# Side-chain variants of a minibinder against a cyanobacterial DUF4351 protein

A phenylalanine, ringed by binder side chains, stood out on the helical surface of the target, a DUF4351 domain-containing protein from Cyanophyceae.

Target sequence, possibly a single domain: MQESVIYQDIFQKGERIGEQKGEQRGEIKFCLFLLSQRFGEIDSLIIERVKGLPVEQLENLGAALFNISEVADLVTWLNQQDHQN

Starting 92-residue minibinder: SNPRYAFYASFNGKGPFKEQLKGLRQLFAFARKAMEKNGPLTDNQMAFFVNVLRPMLKENPGLLPEMLKLLEKPEFASIKDHPKMKELIAEQ

That residue, target F66, met binder A31, A34, L41, Q45, F48 and F49, while target F30, F33 and L34 continued the nonpolar surface. All structures and effects on binding came from computational prediction, and none was measured. Edits refer to binder positions, and each variant was built on and compared with the baseline, the best design up to that point.

## 1. G23Y

G23Y was predicted to be advantageous and became the baseline. The glycine, in helix 2, had only grazed target F30. Tyrosine packed against target G26 and F30 and hydrogen-bonded to the G26 backbone. Because target G26 has no side chain, it probably left room for a ring to lie against the helix.

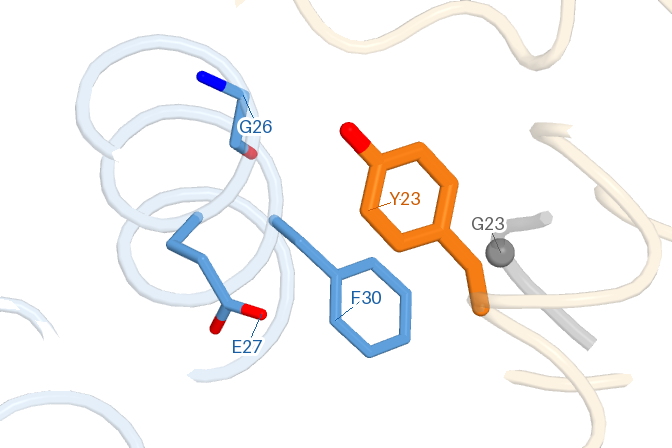
G23Y beside target G26, E27 and F30, with the old side chain gray, the new one orange and target residues blue. The close-ups each come from a single predicted structure, whose polar contacts are dashed; some don't hold up in repeat predictions, and the text doesn't count them.

## 2. S1R/A6S/L41D

S1R/A6S/L41D was predicted to be tolerated, leaving the baseline unchanged. Position 1 had no lasting target contact in either form. Position 6 lost its contact with target E41, and loop position 41 its packing against target F66, which suggested that neither was essential.

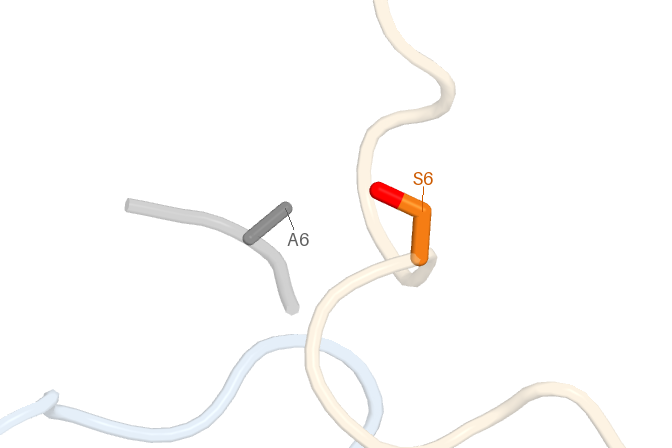
A6S, with the old binder laid onto the new pose and no target residue near enough to draw.

## 3. S1L/A9W/N51Y

The S1L/A9W/N51Y variant was predicted to bind far worse. Neither L1 nor W9 held a target contact, whereas Y51 in helix 3 turned a glancing contact with target Q37 into packing and a hydrogen bond. The binder shifted, its Y23 lost the backbone hydrogen bond, and its F30 left target F66. Added bulk may have disturbed the fit, but no single edit could be blamed.

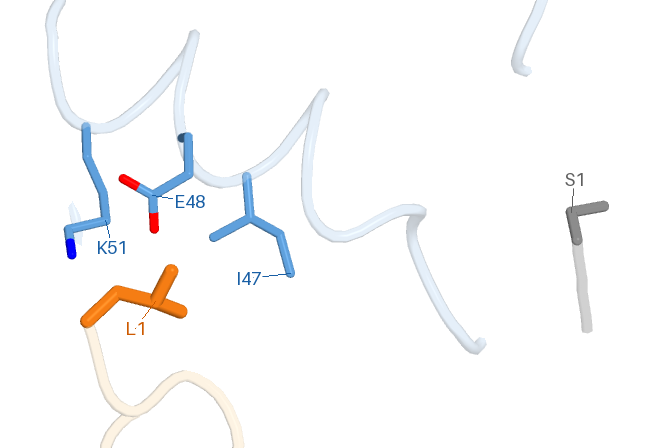
S1L with target I47, E48 and K51, the old binder laid onto the new pose.

## 4. A6I

A6I was expected neither to help nor to hurt, and was not kept. Alanine in helix 1 had rested against target E41, while the larger isoleucine found no stable partner.

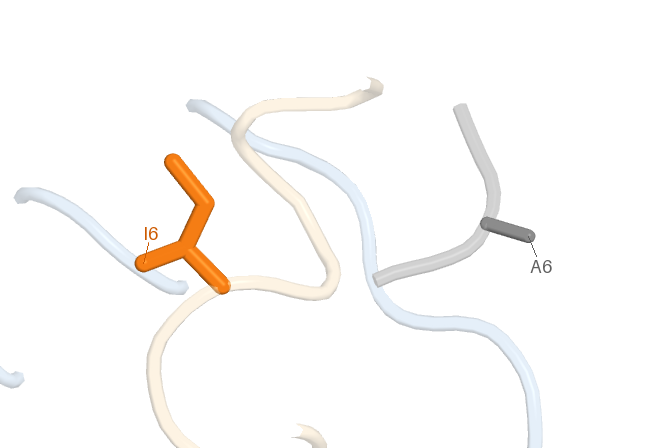
A6I, with the old binder superposed on the new pose and no target residue within drawing range.

## 5. F48I

F48I was predicted to be severely damaging. From helix 3, the phenylalanine had packed against target L34, Q37, R38 and F66. With isoleucine, the binder could not be placed reliably. A shorter, branched side chain probably could not span the surface covered by the flat ring.

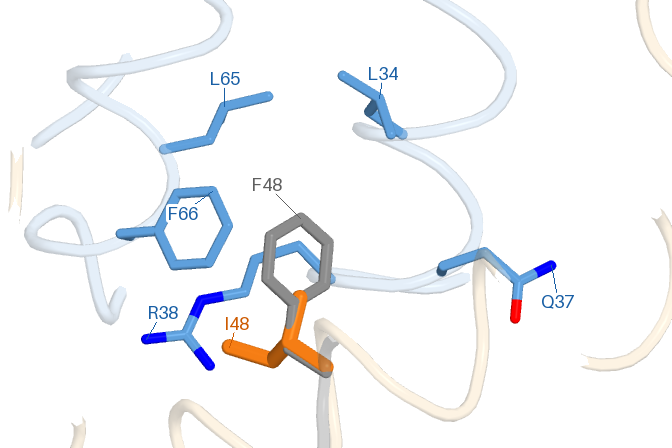
F48I laid onto the earlier design's pose, with target L34, Q37, R38, L65 and F66.

## 6. A6N

With A6N, predicted binding was about the same, and the baseline stood. Asparagine, like serine and isoleucine, gave up the contact with target E41. Tolerance of both polar and nonpolar replacements implied that position 6 contributed little.

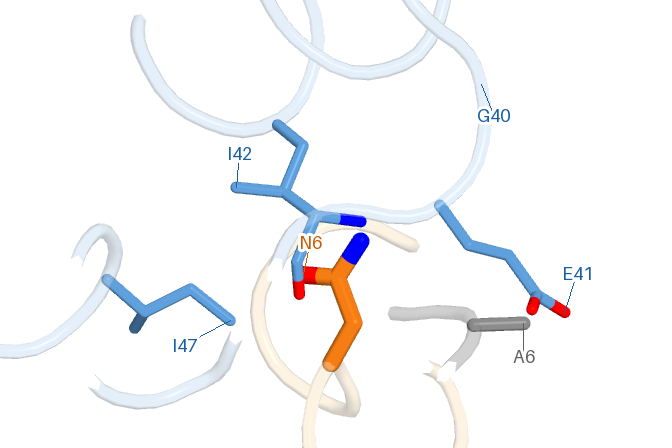
A6N with target G40, E41, I42 and I47, the old binder laid onto the new pose.

## 7. F30V/L41R

F30V/L41R was expected to hurt. Binder F30, in helix 2, had reached target L34, E59, G62, A63 and F66. Valine kept G62 and F66 and touched target F30, but lost the rest. R41 left target F66, and binder Y23 and Q45 lost their hydrogen bonds to the target backbone. Since losing L41 had been tolerated in variant 2, removal of the ring was the likelier cause.

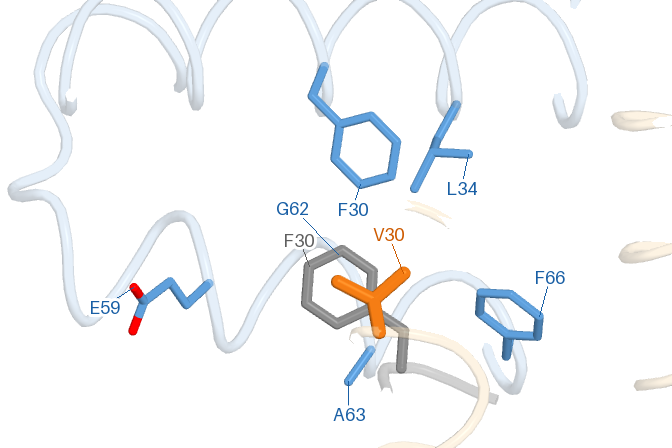
F30V among target F30, L34, E59, G62, A63 and F66.

## 8. N2S/F48I/N51Q

N2S/F48I/N51Q was predicted to bind far worse. Binder N2 had made no lasting contact and N51 had only brushed target Q37. No dependable binding arrangement emerged, as with F48I alone, so that edit was probably sufficient to explain the loss.

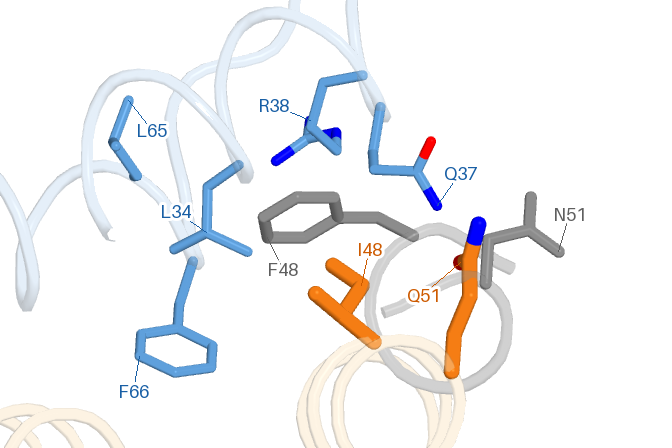
F48I/N51Q with target L34, Q37, R38, L65 and F66.

## 9. N44D

N44D was predicted to bind better and was carried forward. In helix 3, a hydrogen bond to target R38 became a salt bridge. Aspartate has nearly the shape of asparagine, so it plausibly added charge attraction without requiring a new geometry.

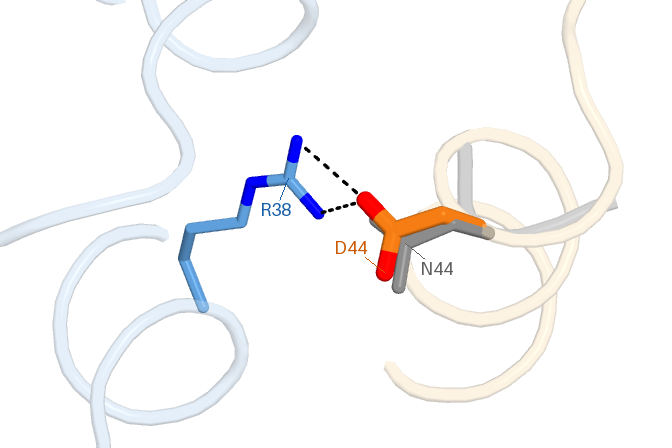
N44D beside target R38.

## 10. P16A/N60E

P16A/N60E was expected to help, and both edits entered the baseline. Neither position 16 in helix 2 nor loop position 60 held a target contact before or after. The binder shifted, however: its F11 left target K29, F30 and F33, its F7 and Q26 gained target F30, and its Y8 gained target F33. Replacing proline may have eased the helical backbone, but the contacts did not reveal which edit mattered.

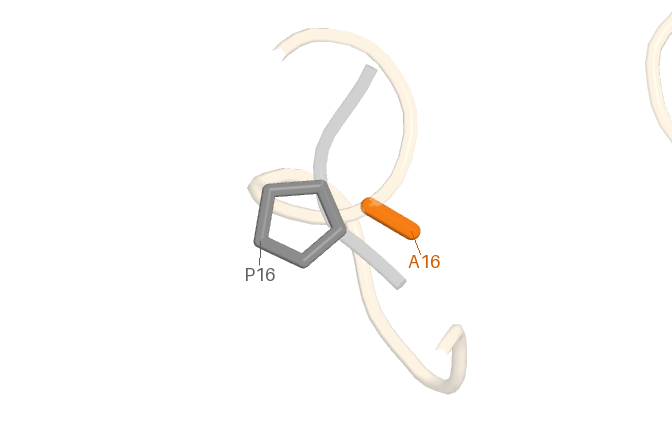
P16A, with no target residue close enough to draw.

## 11. P3M/R4S/M56D

P3M/R4S/M56D was predicted to be strongly damaging. Binder P3 had packed against target L32 and S36, whereas methionine only skimmed target F33 and Q37. Positions 4 and 56 both lost their packing against target F33, as did binder F7 in the shifted complex. Aspartate is a poor substitute for methionine beside an aromatic ring, although its effect was not isolated.

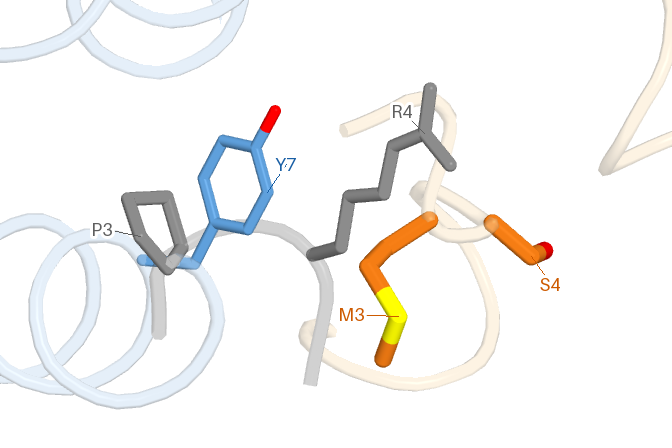
P3M/R4S with target Y7, the old binder laid onto the new pose.

## 12. D44E

D44E was predicted to bind worse. The salt bridge gave way to marginal contact with target R38 and S69, and new polar contacts with target K29 did not compensate. With charge unchanged, the extra methylene probably put the carboxylate out of position.

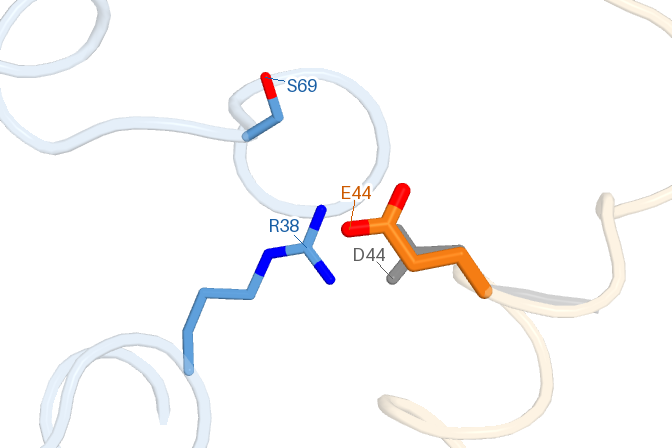
D44E beside target R38 and S69.

## 13. R4P/F30V/A31G

R4P/F30V/A31G was expected to hurt greatly. Position 4 left target F33, valine again failed to reach target L34 and E59, and G31 retained little of alanine's contact with target F66. Proline and glycine can also destabilize helices, so lost packing and weaker structure may both have contributed.

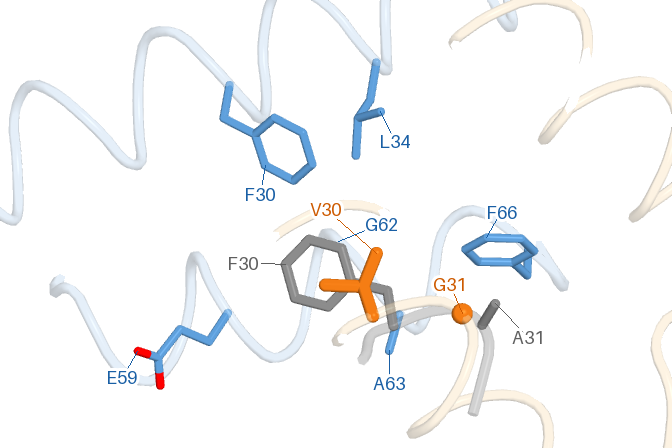
F30V/A31G with target F30, L34, E59, G62, A63 and F66.

## 14. K33M/L41I/F48I

For K33M/L41I/F48I, predicted binding was far worse. Position 33 moved from target A63 to E59, and I41 lost target F66. In a shifted complex, I48 still met target R38 and F66 but not L34 or L65. The result matched the other F48I variants, though the accompanying edits may have added to it.

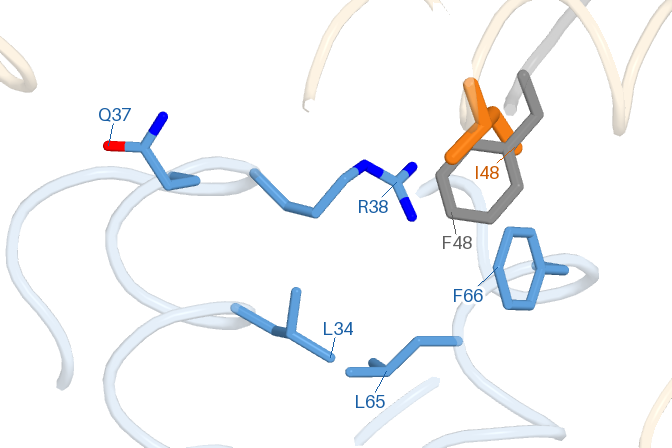
F48I among target L34, Q37, R38, L65 and F66.

## 15. L41W

L41W was predicted to be tolerated but was not adopted. Tryptophan packed against target F66 as leucine had, suggesting that the loop had room for bulk but gained nothing from it.

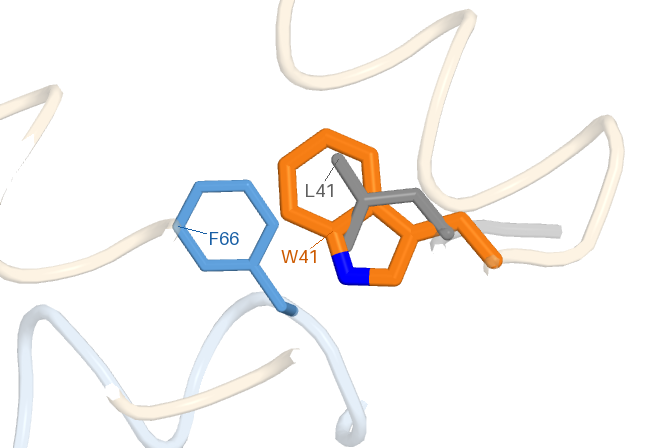
L41W beside target F66, the old binder laid onto the new pose.

## 16. R4A/Y8F/Q26E

R4A/Y8F/Q26E was predicted to be advantageous and was retained. In helix 1, A4 and F8 kept their predecessors' packing against target F33. Binder E26 still lay against target F30, but exchanged a hydrogen bond to target E27 for proximity to the like charges of target E27 and E59. A less polar surface around target F33 may have outweighed that repulsion, but the contacts did not clearly explain the gain.

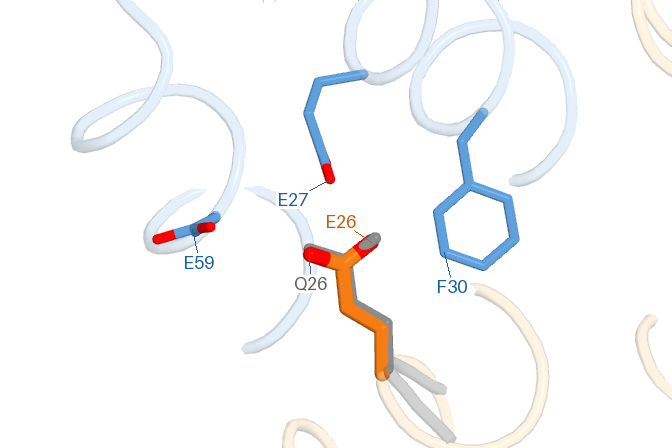
Q26E with target E27, F30 and E59.

## Final design and target preferences

The best design was variant 16, which carried R4A/Y8F/P16A/G23Y/Q26E/N44D/N60E. It was predicted to bind far better than the start, with a confidently modelled interface.

Final sequence: SNPAYAFFASFNGKGAFKEQLKYLRELFAFARKAMEKNGPLTDDQMAFFVNVLRPMLKEEPGLLPEMLKLLEKPEFASIKDHPKMKELIAEQ

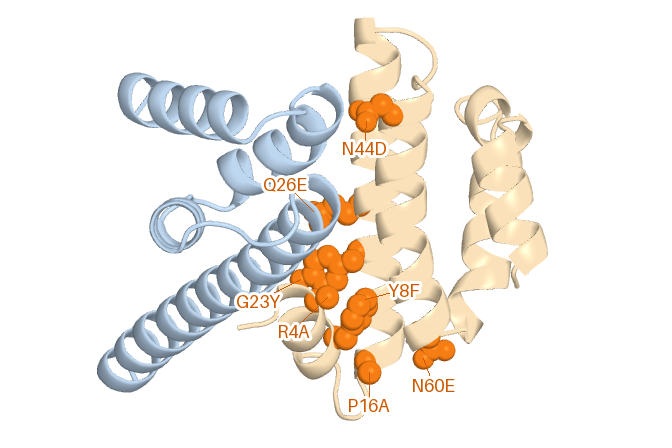
The final complex, with the target pale blue, the binder pale orange and side chains that differ from the start as orange spheres.

The predictions favored aromatic binder residues across the target's nonpolar surface: F48 against target L34, R38, L65 and F66, and Y23 against target G26 and F30. Binder F30 also appeared important, although it was never edited alone. Target R38 was best matched by aspartate at position 44, ahead of asparagine or glutamate. In the favored design, binder A4, F7, F8, V52, P55 and M56 gave target F33 nonpolar cover, while binder A31, A34, Q45 and F49 surrounded target F66.

Binder positions 6 and 41 accepted varied side chains. The predictions argued most directly against isoleucine at 48 and a longer acid at 44. They also disfavored combinations that shrank binder F30, put polar residues at 4 and 56 alongside P3M, or added large rings at 9 and 51.